# Mutating an antibody Fv against a phage head-tail adapter protein

Target, a phage head-tail adapter protein from Bacillota (possibly a single domain of it): MKPTPELRQELRELLDEVIPEDGKDTDTRFTDAQIDRLLERARNIYAAAAEGWTRKAAMFQREQGGLQAYTVGQESYEMTKPSDMMEYALKMAEQYREMAAKTRGSAIIRLKPPKVL

Starting Fv: VH: QVQLKQSGAELVRPGASVKLSCKASGYTFDVDFINWLKKRPGQGLEWIARIDPDGGSTYYNENFKDKATLTAEKSSSNVYMQLSSLTSEDSAVYFCARPDPNLDSDLLFILDVWGTGTTVTVSS VL: DIVMTQSQKFMSTSGGDRVSITCKTSQNVFFLFAWFQQKPGQSPKLLIYSVSNRYTGVSDRFTGSGSGTEFIFTISYAQSEDLADYFCHQSYGNPQTFGAGTKLELK

Predicted complex (target, then binder):
Amino acid sequence: MKPTPELRQELRELLDEVIPEDGKDTDTRFTDAQIDRLLERARNIYAAAAEGWTRKAAMFQREQGGLQAYTVGQESYEMTKPSDMMEYALKMAEQYREMAAKTRGSAIIRLKPPKVL
Amino acid sequence: QVQLKQSGAELVRPGASVKLSCKASGYTFDVDFINWLKKRPGQGLEWIARIDPDGGSTYYNENFKDKATLTAEKSSSNVYMQLSSLTSEDSAVYFCARPDPNLDSDLLFILDVWGTGTTVTVSS
Amino acid sequence: DIVMTQSQKFMSTSGGDRVSITCKTSQNVFFLFAWFQQKPGQSPKLLIYSVSNRYTGVSDRFTGSGSGTEFIFTISYAQSEDLADYFCHQSYGNPQTFGAGTKLELK
Repeated sequence: MKPTPELRQELRELLDEVIPEDGKDTDTRFTDAQIDRLLERARNIYAAAAEGWTRKAAMFQREQGGLQAYTVGQESYEMTKPSDMMEYALKMAEQYREMAAKTRGSAIIRLKPPKVL
Repeated sequence: QVQLKQSGAELVRPGASVKLSCKASGYTFDVDFINWLKKRPGQGLEWIARIDPDGGSTYYNENFKDKATLTAEKSSSNVYMQLSSLTSEDSAVYFCARPDPNLDSDLLFILDVWGTGTTVTVSS
Repeated sequence: DIVMTQSQKFMSTSGGDRVSITCKTSQNVFFLFAWFQQKPGQSPKLLIYSVSNRYTGVSDRFTGSGSGTEFIFTISYAQSEDLADYFCHQSYGNPQTFGAGTKLELK
């Protein structure tokens, strides 16, 4: 896909990697260049999201090896372990892979439903 | 290009220890793990452990934690595995392996760069 | 540990055949699943990663498929150079684990 500002923002939302209000792309796990590369390599937005969540899973998997050795005597107050974050990212990647496979051809035509309460 | 060069074959006695080496070469330095694996005839590969060469952090398969000890020597780009209290069950080919740092791969533990293997024979 | 089961220890080919090898996992490994080839006296070679992605330089005769706990490796036209051991691998669990292998041999 050809990157656009709208597609970058949409992909960041699907990846839970939106740039903070006072922040820069380097305050997220993906720079704008990395987001553009995900879009360029993907046939549709869901394929880009699946690849993005796969990359997040790999980041968490690398962290998993370092945490097993070090908090034996004192309970850590970390609420989320890298292994839980890895599993969540893999579940998200699987869901978007399924959505990408069901989205045949293009995402040229967008559904524009009115917002309903 | 990244290469893993392993030490030569070892013939050892039961109860002894042996230290195997794996030298990384190629100047694309990466902080990715070096893994060690065991292959016996008629059996699947077994993952033993991994080490981060940049700091020495290790993670072991519980089945090998009393058998294998990993160390790293960053200055020489060497990783070592010591096998202790050798028995005939330790006779195998041992491989080191790692991800290729030049591939755009997002998953840890893609083992696409392999050493040539070191045969350990424990003779009675 | 996640058990990787290749129910076929041996498979035969006459050459030019379509060959399929199955691997079952004891639990969901998501897409952290790969296929390796190993010839005698050689190091393992990665063929397929993430279930279905061919590694660099791997012939398009090799394909992978499957999901959840059942995975299939296929050679579309088996050749003499394909005579080797083939084994599955999962990298989701700790420890990562491998199948015992399926040996492809000449009929």

The site is mostly helical, spanning R41, E51 to R62 and M86 to R97, with a loop at Q64 and G65. In the starting model, VH D32 and D104 form salt bridges with target R62 and R41, respectively. VH L108 and F109 lie against Q61, which also hydrogen-bonds to the backbone of VL S91. VL F30, F31, L32 and Y92 gather around target L90.

Residues are numbered sequentially along each chain. Antibody residues carry VH or VL, and unprefixed ones belong to the target. None of these antibodies has been made or assayed, so all structures and binding effects are computed. Each mutant is built on and compared with the baseline, the best design up to that point.

## 1. VL N94D

VL N94D is predicted to be very harmful. The original asparagine in CDR-L3 only grazes Q64, yet with aspartate the Fv has no reliable placement. The new negative charge may be poorly tolerated, but so light a contact does not explain the size of the effect. The starting design remains the baseline.

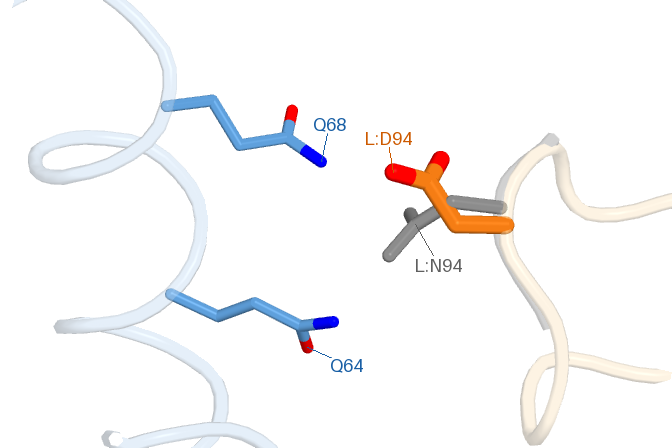
VL N94D, overlaid on the baseline pose near Q64 and Q68, with the old side chain gray, the new one orange and target residues blue. In every panel, a dashed line is a polar contact in that particular model; only those that persist from model to model count as bonds in the text.

## 2. VL L32H and VL N94R

Together, VL L32H and VL N94R are computed to be strongly unfavorable, and no dependable complex emerges. The first replaces a CDR-L1 leucine resting on L90 with a polar ring, plausibly a poor partner for that hydrocarbon side chain. The second puts a positive charge where a negative one also fares badly, so it could be responsible instead. Both are dropped.

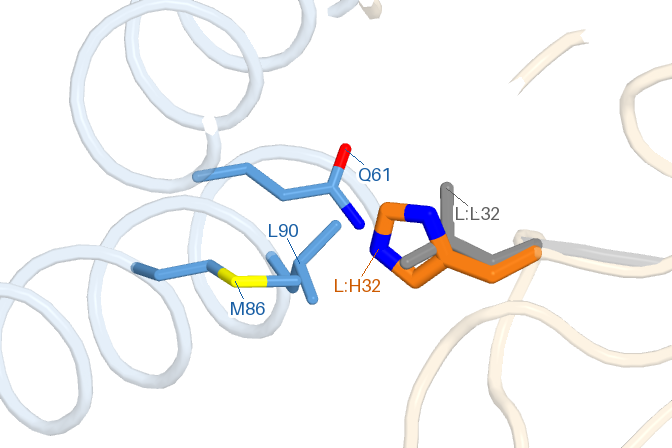
VL L32H, overlaid on the baseline pose beside Q61, M86 and L90.

## 3. VH L107S and VL Y92E

The pairing of VH L107S with VL Y92E is predicted to be harmful and is not kept. VH L107 merely brushes A58, whereas the VL Y92 ring covers M86 and L90. Glutamate would bring a charge to this nonpolar patch, close to acidic E87. That is the likelier cause, although the mutant's pose is too uncertain to confirm it.

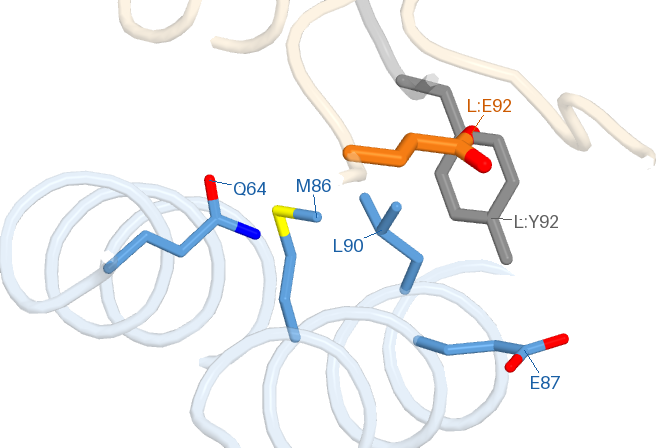
VL Y92E with M86, E87, L90 and Q64.

## 4. VH L108Q and VL S91N

Combining VH L108Q with VL S91N is predicted to be helpful. VL N91 retains the backbone hydrogen bond to Q61 and adds a side-chain one, as suits two amides that can each donate and accept. In CDR-H3, VH Q108 rests on A58 where the leucine lay against Q61. Nearby, VH F109 gains packing on A57 and A58, and VH D106 forms a salt bridge with R97.

The loop appears to seat better, though neither mutation can be credited alone. This mutant becomes the baseline.

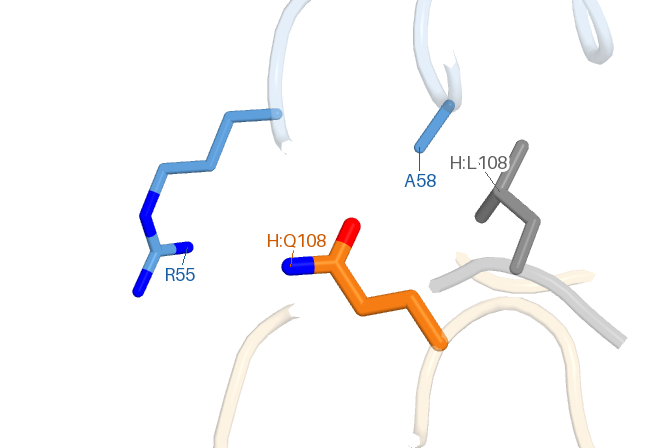
VH L108Q near R55 and A58, with the previous binder overlaid on the new pose.

## 5. VH D32E and VL F31H

VH D32E plus VL F31H is computed to be unfavorable. In this baseline VH D32 only skims R62, and glutamate makes no lasting contact. VL F31 spreads across T54, L90, A93, E94 and R97. Histidine still lies against T54 and R97 and hydrogen-bonds to them, but lets go of the rest. The new bonds probably do not repay the lost nonpolar coverage, and the baseline stands.

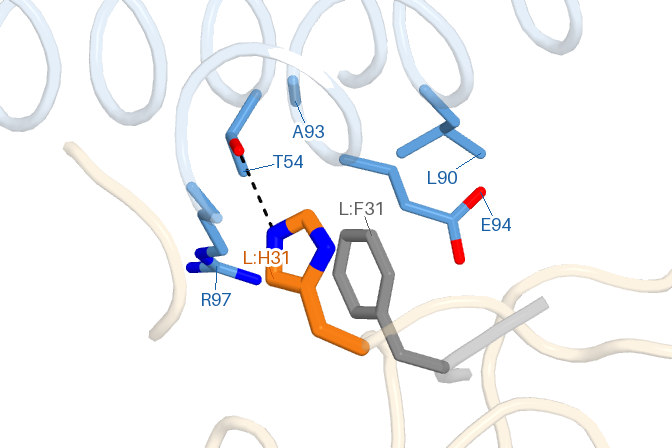
VL F31H among T54, L90, A93, E94 and R97.

## 6. VH R50P and VH D106Y

A harmful effect is predicted for VH R50P with VH D106Y. Proline cannot supply the hydrogen bond that VH R50, in CDR-H2, donates to the Q61 backbone. Tyrosine gives up the salt bridge with R97 for a faint touch on T54.

The pose shifts, bringing new packing on T54, R55 and R62, but VH S105 loses its hydrogen bond to E51, VL F30 leaves K91 and VL F31 leaves T54. Either lost polar anchor could be the cause. Neither mutation is retained.

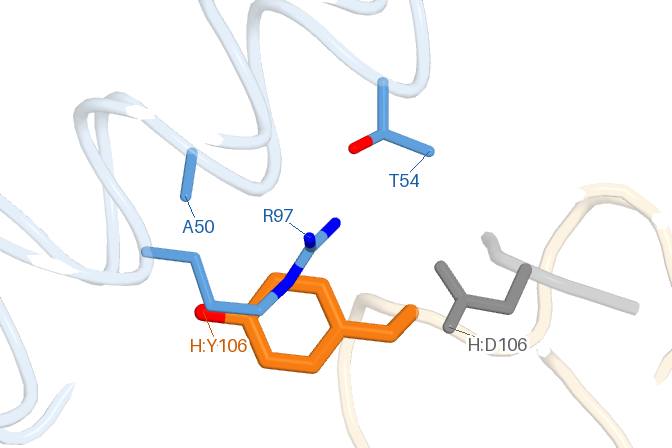
VH D106Y with A50, T54 and R97.

## 7. VH N102Q

VH N102Q is computed to be favorable and enters the baseline. Neither amide has a persistent contact with the target, so the interface offers no explanation. An indirect effect on the shape of CDR-H3 is possible.

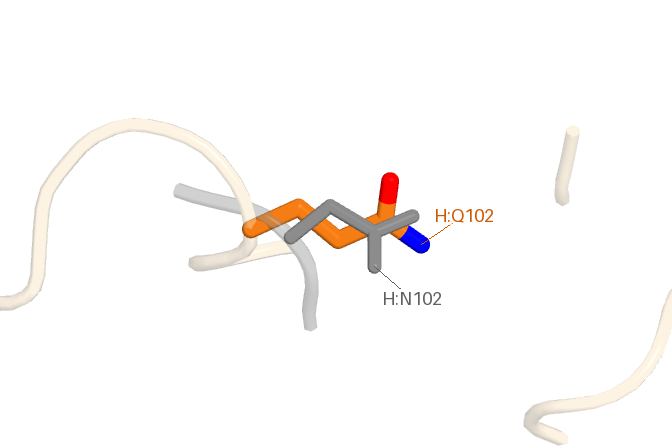
VH N102Q, with no target residue close enough to be drawn.

## 8. VH D52Y and VH D104G

The mutant carrying VH D52Y and VH D104G is predicted to be harmful. Neither aspartate holds the target steadily in the baseline. Tyrosine adds no contact, and glycine only grazes R41 and E51.

Elsewhere, VH Y59 trades packing on G65 for a hydrogen bond to the R62 backbone, VL Y92 leaves E87, and VH D106 comes close to the like-charged E51. A more flexible CDR-H3 might permit that repulsive approach. The baseline is unchanged.

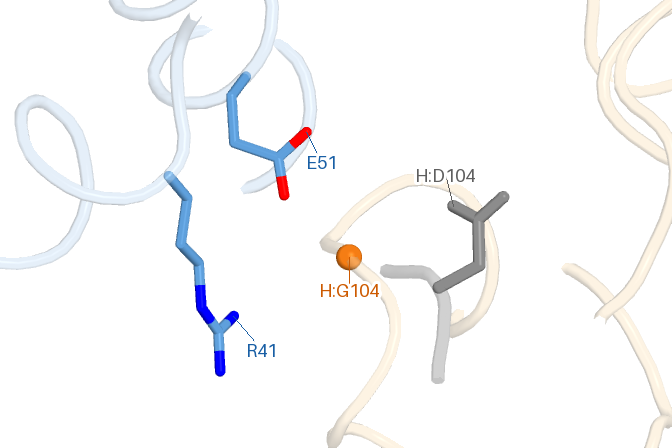
VH D104G beside R41 and E51.

## 9. VH F33W and VH Y59N

With VH F33W and VH Y59N, the computed effect is unfavorable. Tryptophan lies against R62 as phenylalanine does. The smaller asparagine, however, replaces tyrosine's packing on Q64 and G65 with glancing contacts, suggesting that this exposed loop suits a flat ring.

VH R50 and the VH Q108 backbone gain hydrogen bonds to Q61 and R62, respectively, while the VH S105 bond to E51 and VL Y92 packing on E87 disappear. The pair is discarded.

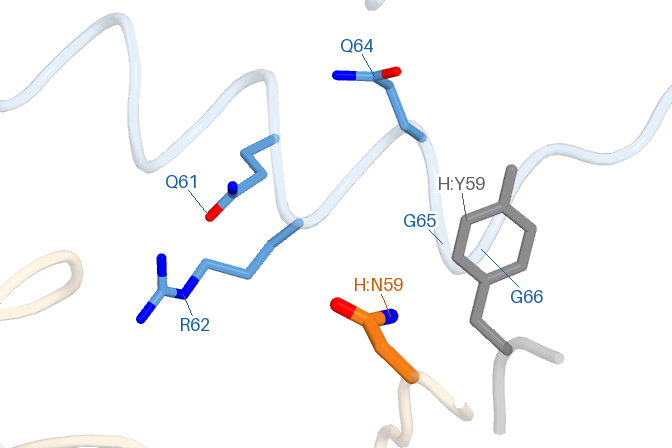
VH Y59N near Q61, R62, Q64, G65 and G66.

## 10. VL N91K

VL N91K is predicted to be severely harmful. The backbone hydrogen bond to Q61 survives, but the side-chain bond is lost. VL Y92 also slips off E87, and VH D104 approaches the like-charged E51. Serine lacks the side-chain bond too, so lysine's length and charge may add to the penalty. Asparagine stays.

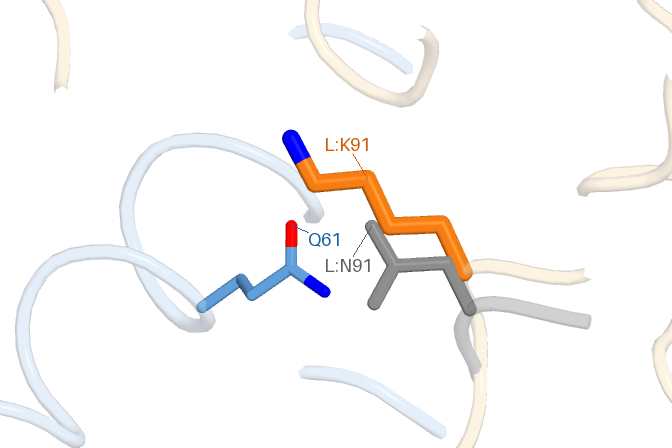
VL N91K next to Q61.

## 11. VL F30L and VL Y92A

VL F30L with VL Y92A is computed to be highly unfavorable, leaving no trustworthy pose. In the baseline both rings cover E87 and L90, and VL F30 extends to K91 and E94. Shrinking both probably removes too much packing from this helix, though their shares cannot be separated. Both rings are kept.

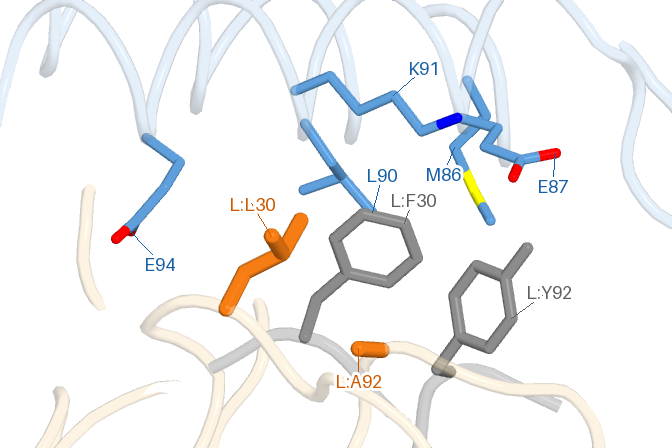
VL F30L and VL Y92A with M86, E87, L90, K91 and E94.

## 12. VH V31I and VL L32F

Introducing VH V31I and VL L32F is predicted to be very harmful, and the Fv cannot be placed with confidence. VH V31 has only a marginal contact with R62, while VL L32 sits on L90. Both histidine and phenylalanine fare badly at VL 32, hinting that there is no room for a ring, although each comes with a second mutation. The baseline holds.

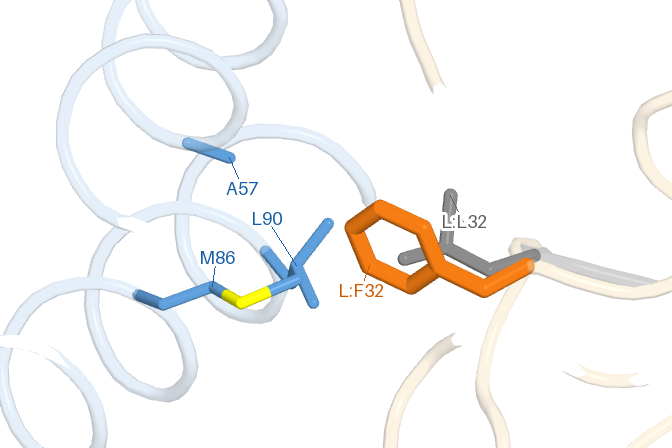
VL L32F, overlaid on the baseline pose near A57, M86 and L90.

## 13. VH L103M and VH F109Y

The calculation finds VH L103M with VH F109Y strongly unfavorable, and the binding mode is unresolved. VH L103 scarcely reaches R41, but VH F109 nestles among A57, A58, Q61 and M86. A hydroxyl could crowd this largely nonpolar spot or be buried without a partner, making tyrosine the more likely cause. Neither change is adopted.

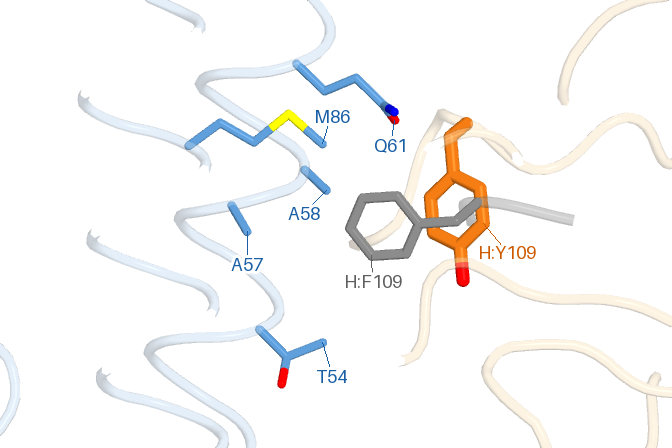
VH F109Y among T54, A57, A58, Q61 and M86.

## 14. VL F31L and VL Y92L

VL F31L together with VL Y92L is predicted to be very harmful, with no credible pose. The original rings share L90, with VL F31 reaching T54, A93, E94 and R97, and VL Y92 reaching E87. Leucine is hydrophobic but lacks their broad faces, so shape seems to matter as well as hydrophobicity. Both mutations are rejected.

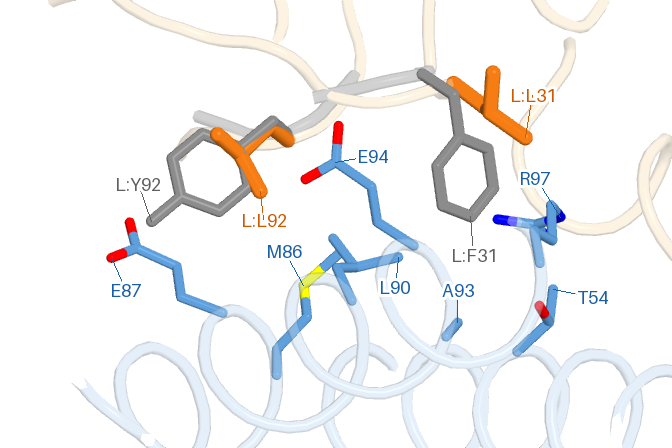
VL F31L and VL Y92L with T54, M86, E87, L90, A93, E94 and R97.

## The final design and what the target favors

The best design is mutant 7, carrying VH N102Q, VH L108Q and VL S91N. It is computed to be far more favorable than the start, and its modelled interface is moderately confident.

Final Fv: VH: QVQLKQSGAELVRPGASVKLSCKASGYTFDVDFINWLKKRPGQGLEWIARIDPDGGSTYYNENFKDKATLTAEKSSSNVYMQLSSLTSEDSAVYFCARPDPQLDSDLQFILDVWGTGTTVTVSS VL: DIVMTQSQKFMSTSGGDRVSITCKTSQNVFFLFAWFQQKPGQSPKLLIYSVSNRYTGVSDRFTGSGSGTEFIFTISYAQSEDLADYFCHQNYGNPQTFGAGTKLELK

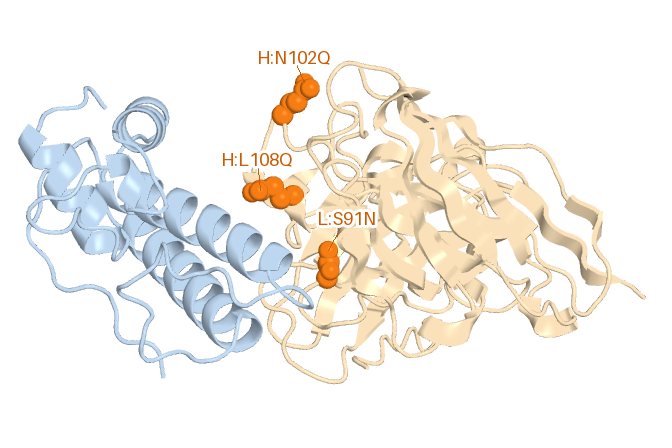
The final complex, with the target pale blue, the binder pale orange and side chains that differ from the start as orange spheres.

The predictions favor broad nonpolar coverage around L90, from aromatic rings at VL 30, 31 and 92 and leucine at VL 32. They also favor phenylalanine at VH 109 against A57, A58, Q61 and M86, and glutamine at VH 108 beside A58. Rings at VH 33 and 59 cover R62 and the Q64–G65 loop.

The polar anchors are a short amide at VL 91 for Q61, arginine at VH 50 for the Q61 and Q64 backbone, serine at VH 105 for E51, and aspartate at VH 106 for R97. Glutamine is preferred at VH 102 for reasons the contacts do not reveal.

The clearest changes to avoid are lysine at VL 91 and aspartate at VL 94, each tested alone. Paired mutations argue more tentatively against smaller or more polar replacements for the VL rings, a ring at VL 32, a hydroxyl at VH 109, loss of the VH R50 and VH D106 anchors, and acidic side chains drifting toward E51.